Engineer: The target is nucleoside 2-deoxyribosyltransferase from Candidatus Paceibacterota: MKLFFSTTPRVKAVYPDSIDRIYKKLHKLPYELTEKYIEHAKCDELDSWSIEKKTQYNIDSTKAIASSDVCVFETSIPSLGVGHMLHHCISINKPVVAFFQGGRVPFMLDVENNSCVFPVEYDNINLEEELVFGIKMAVEEQKQIRLNVLISAEMNQHIGEVAKIKRMSKSGFIRWLVDNYKLSE

The starting design is an 88-residue minibinder: MKLTIKPETIDLGDDIKEVTATITDDDGNKAIATIIINVKTNTVLSVQILNVDDKDYDIQAYPAEDPSFLHLVIKYQGRIFIKRIKVN

Where do they meet?

Analyst: Binder strand residues Y62, V73, I80 and I82 cover a hydrophobic patch formed by the target's F118, P119, F133 and M137. Around it, binder R84 pairs with target E129 and E130, binder K75 with target E141, and binder D58 with target R175. The binder also hydrogen-bonds to the target loop running from R167 to S169. Every structure and every gain, loss or lack of change described here is computed, not measured.

Engineer: What does the binder replacement R79N do?

Analyst: It is expected to leave affinity about the same. In strand 7, the arginine only grazes target E112, and asparagine makes no lasting contact. A backbone hydrogen bond between binder G78 and target S115 also disappears, at no evident cost. The starting sequence remains the working design.

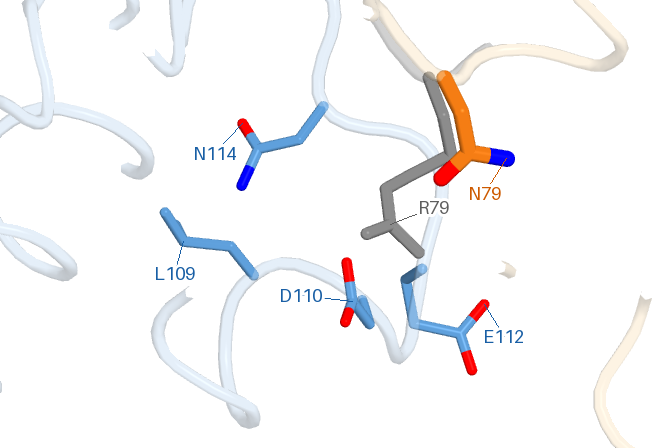
R79N is shown with the old side chain in gray, the new one in orange, and target L109, D110, E112 and N114 in blue. Throughout, dashed lines are the polar contacts of just the one model drawn; the text goes by what most predictions agree on, which may be fewer bonds.

Engineer: What about S46D+I80L?

Analyst: This variant is expected to reduce affinity sharply. Binder S46 in strand 4 lies at the fringe of target R167, while binder I80 in strand 7 rests against target S115, F118 and P119. With both replaced, the binder cannot be placed reliably, and the pair alone cannot show which is responsible.

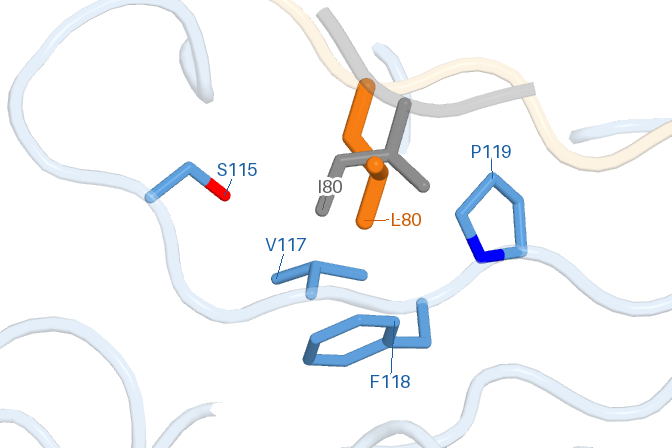
I80L is shown with target S115, V117, F118 and P119.

Engineer: And I80L alone?

Analyst: It too is expected to reduce affinity greatly, so it suffices without S46D. Again no dependable binding arrangement emerges. Leucine is similarly hydrophobic but branches farther from the backbone, suggesting that isoleucine's shape or strand preference matters beside target F118.

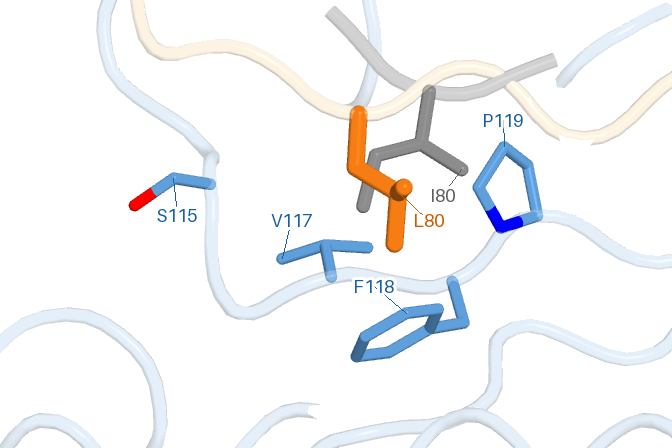
The single replacement I80L appears beside target S115, V117, F118 and P119.

Engineer: How does Q48R+E65Y fare?

Analyst: Predicted affinity is essentially unchanged, and neither replacement is kept. Binder position 48 in strand 4 loses its hydrogen bond to target R167. At binder loop position 65, tyrosine removes a negative charge near target E129 while preserving the packing and backbone hydrogen bond there. Binder G78 also loses its bond to target S115. These effects may cancel, or each may be small.

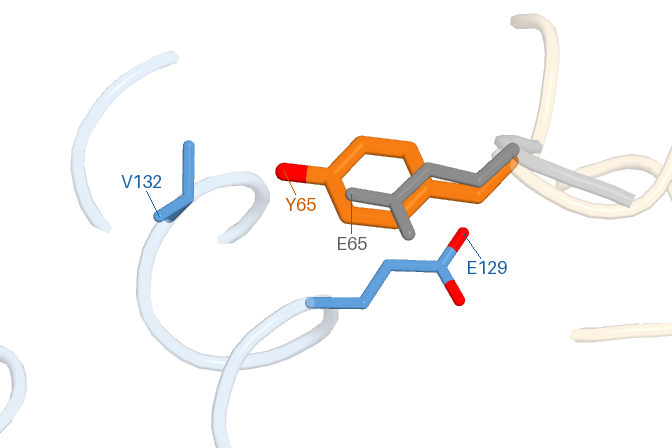
E65Y is shown near target E129 and V132, with the old binder laid onto the new pose.

Engineer: What does V73W do?

Analyst: A large reduction in affinity is expected. Binder V73 in strand 6 sits against target F133 and M137, and with tryptophan the binder's placement becomes uncertain. The bulky ring probably cannot fit a space that suits valine.

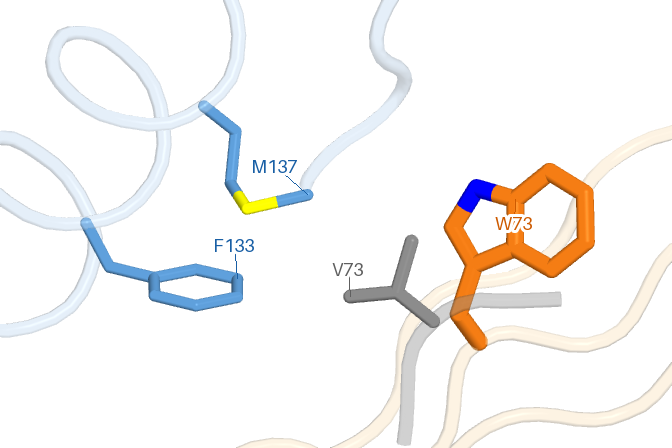
V73W is shown with target F133 and M137.

Engineer: What happens with Q60K+E65L?

Analyst: The pair is expected to enhance affinity and becomes the working design. Binder L65 keeps the packing and backbone hydrogen bond with target E129 without repelling it. In strand 5, however, binder K60 puts a positive charge near target R175, which glutamine only brushes, and binder D58 loses its hydrogen bond to target S169. Relief of repulsion at binder position 65 may help, but Q48R+E65Y removes that charge without a net gain. Neither Q60K nor E65L appears alone, so the credit stays with the pair.

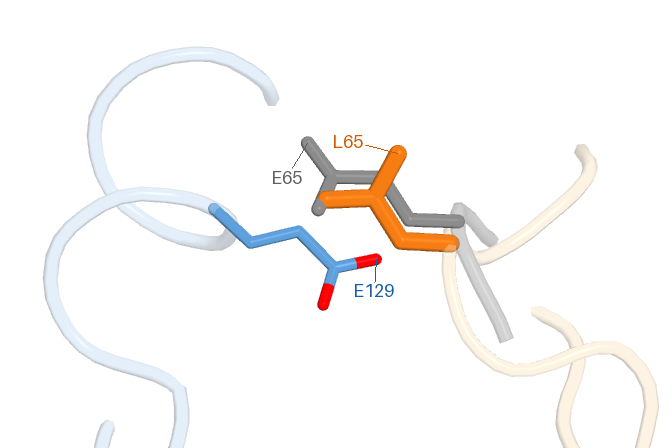
E65L is shown beside target E129.

Engineer: And K2E on that working design?

Analyst: Affinity is expected to hold steady, and the replacement is not kept. Neither lysine nor glutamate keeps in touch with the target from this binder loop position, which probably explains why reversing the charge matters little.

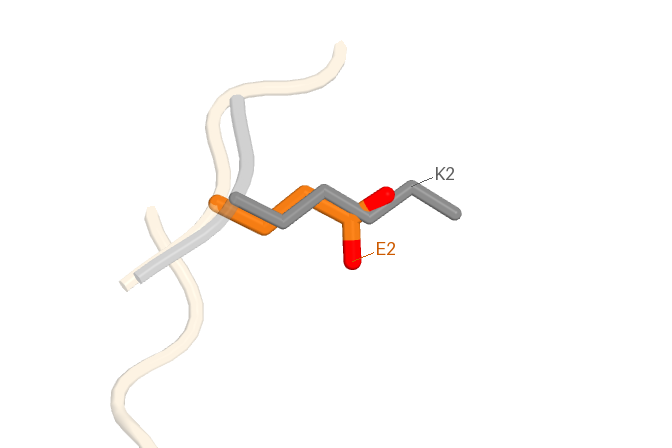
K2E is shown with no target residue close enough to be drawn.

Engineer: What about A64V+G78N?

Analyst: Together they are expected to reduce affinity steeply. Both are binder loop positions, with A64 lightly touching target E129 and G78 skimming target N113, N114 and S115. The variant has no trustworthy bound structure. Added bulk or the loss of glycine's backbone freedom could be responsible, but the two replacements are not separated here.

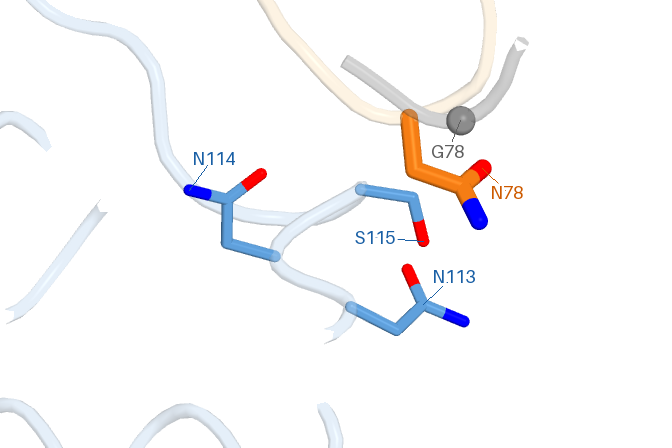
G78N is shown near target N113, N114 and S115, with the variant laid onto the earlier design's pose.

Engineer: How does Y57F fare?

Analyst: It is expected to enhance affinity and joins Q60K+E65L in the working design. Binder loop residue Y57 hydrogen-bonds to the backbone of target M168 and S169, whereas phenylalanine, lacking the hydroxyl, only grazes S169. Meanwhile binder I49 in strand 4 gains backbone hydrogen bonds with target R167 and M168 and nestles against M168. Binder V47 gives up its bond to target R167, and binder I80 its contact with target P119. Removing the hydroxyl may free the target loop to pair more fully with strand 4.

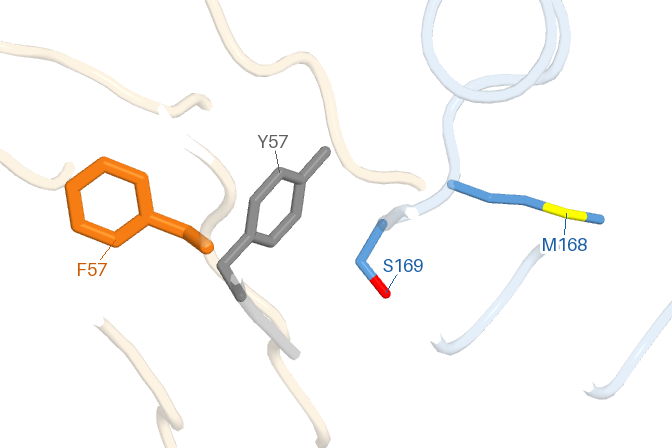
Y57F is shown with target M168 and S169.

Engineer: What does the neighbouring D58L do?

Analyst: Predicted affinity falls sharply. Binder D58 in strand 5 forms a salt bridge with target R175 and, in the working design, again hydrogen-bonds to target S169. Leucine can do neither and makes no stable contact. Binder I49 also loses its backbone bonds, and binder Q48 its packing against target R167. A new salt bridge from binder K60 to target E141 does not compensate, suggesting that the aspartate anchors this side of the interface.

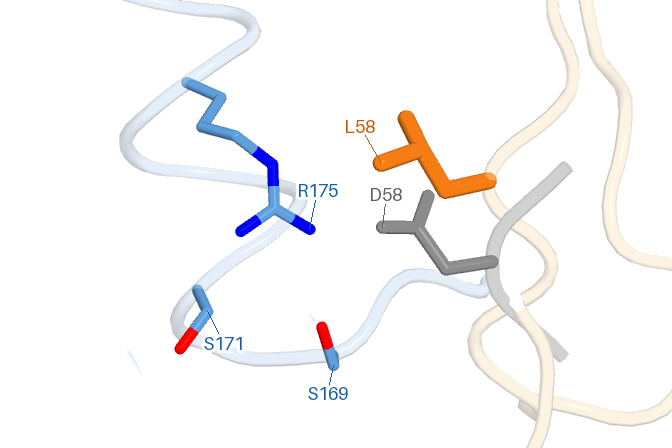
D58L is shown with target S169, S171 and R175.

Engineer: And F57L+I80D?

Analyst: This variant is expected to reduce affinity greatly. Binder F57 has only slight contact with target S169, while binder I80 lies against target S115 and F118. After both replacements, no reliable complex emerges. A charge on the hydrophobic patch is the likelier cause, given the sensitivity seen with I80L, though F57L may contribute.

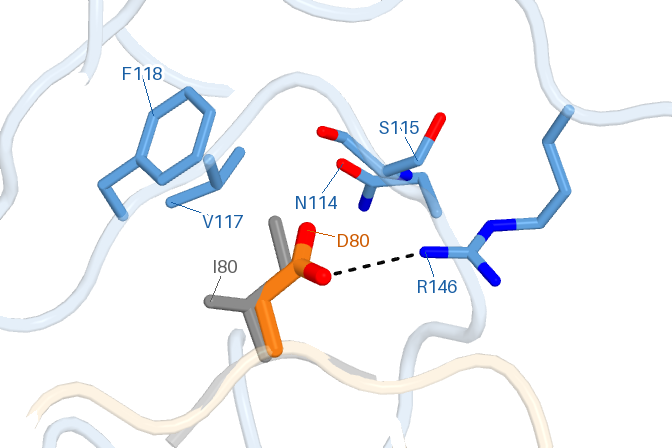
I80D is shown with target N114, S115, V117, F118 and R146.

Engineer: What happens with L50R+H71R?

Analyst: A large loss of affinity is expected. In strand 6, binder H71 hydrogen-bonds to target E130 and leans on F133. Arginine keeps the F133 contact and forms salt bridges with target E129 and E130. In strand 4, however, binder L50 rests on target K164 and R167, and arginine loses both contacts, perhaps through charge repulsion. Binder Q48 and I49 lose contacts nearby too. Damage along strand 4 may outweigh the new salt bridges, but neither replacement is isolated.

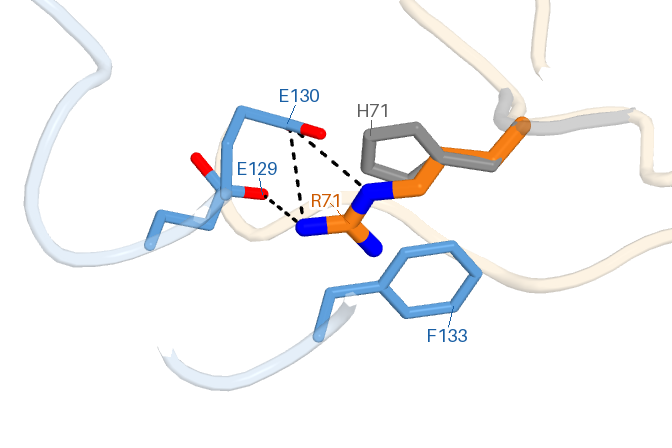
H71R is shown with target E129, E130 and F133, with the old binder laid onto the new pose.

Engineer: What about K30E+A31S?

Analyst: The pair is expected to reduce affinity severely. These binder strand 3 positions have no persistent target contact before or after, so direct contacts do not explain the result. Binder I49 loses its backbone bonds and binder Q48 its packing, although binder I80 regains target P119. An indirect effect on the binder's fold is possible.

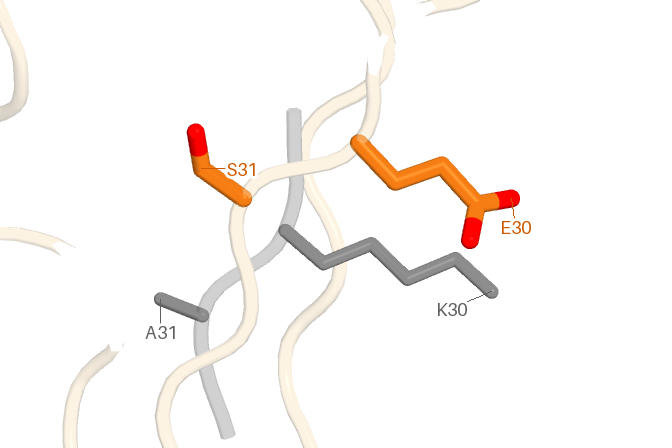
K30E+A31S is shown with the old binder laid onto the new pose and no target residue close enough to be drawn.

Engineer: How does G78L fare?

Analyst: It is expected to reduce affinity drastically. In the working design, binder G78 makes backbone hydrogen bonds with target N114 and S115, and with leucine the binder cannot be positioned with confidence. Together with A64V+G78N, this suggests that the loop needs glycine's small size or flexibility.

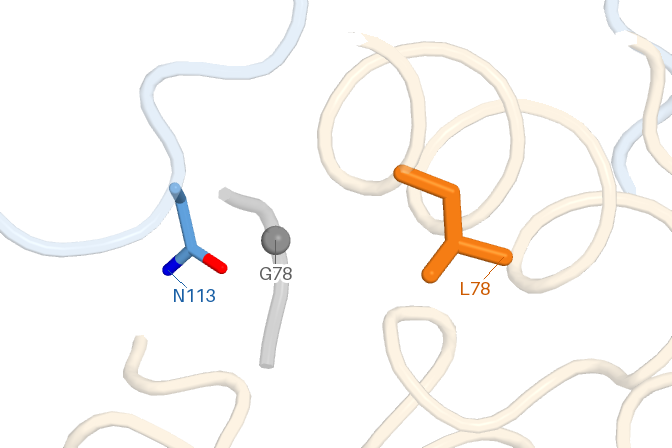
G78L is shown near target N113, with the variant laid onto the earlier design's pose.

Engineer: And M1H?

Analyst: No appreciable change in affinity is expected, so methionine stays. Either residue at the binder's N-terminus merely brushes target D110, which suggests a peripheral position.

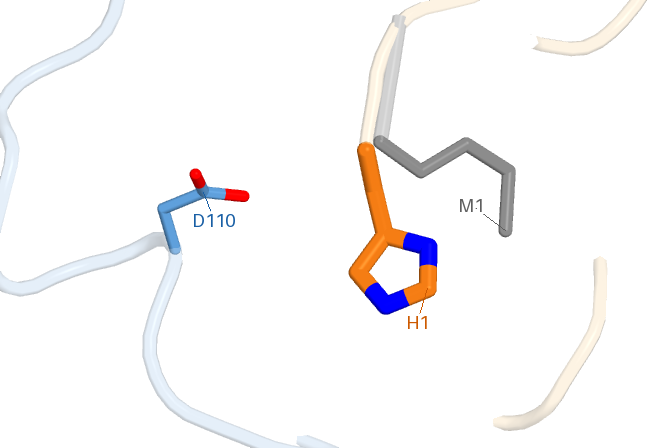
M1H is shown beside target D110.

Engineer: Which design comes out best overall?

Analyst: The one carrying Y57F+Q60K+E65L. Its interface is modelled with confidence, and it is expected to enhance affinity greatly over the start. Its sequence is: MKLTIKPETIDLGDDIKEVTATITDDDGNKAIATIIINVKTNTVLSVQILNVDDKDFDIKAYPALDPSFLHLVIKYQGRIFIKRIKVN

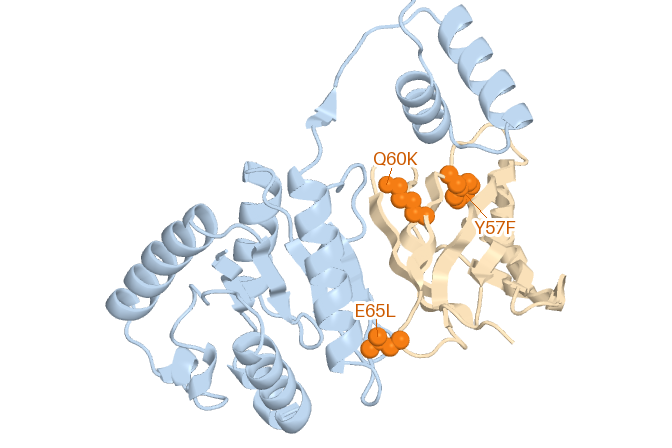
The final complex is shown with the target in pale blue, the binder in pale orange, and binder F57, K60 and L65 as orange spheres.

Engineer: What does this target want from a binder?

Analyst: The predictions favor a closely fitted hydrophobic face, with binder Y62, V73, I80 and I82 covering target F118, F133 and M137. Valine at 73 and isoleucine at 80 are preferred to the alternatives tried, as is glycine at 78. Around that face they favor binder D58 against target R175, and the salt bridges from binder K75 and R84 persist, though neither position is varied.

They also favor backbone pairing of binder I49 with target R167 and M168, with leucine at binder position 50 and phenylalanine rather than tyrosine at 57. Binder K60 and L65 are favored as a pair. The changes to avoid in the binder are great bulk at 73, a different shape or probably a charge at 80, a side chain at 78, loss of the acid at 58, and replacements that loosen strand 4 from the target, even from a distance.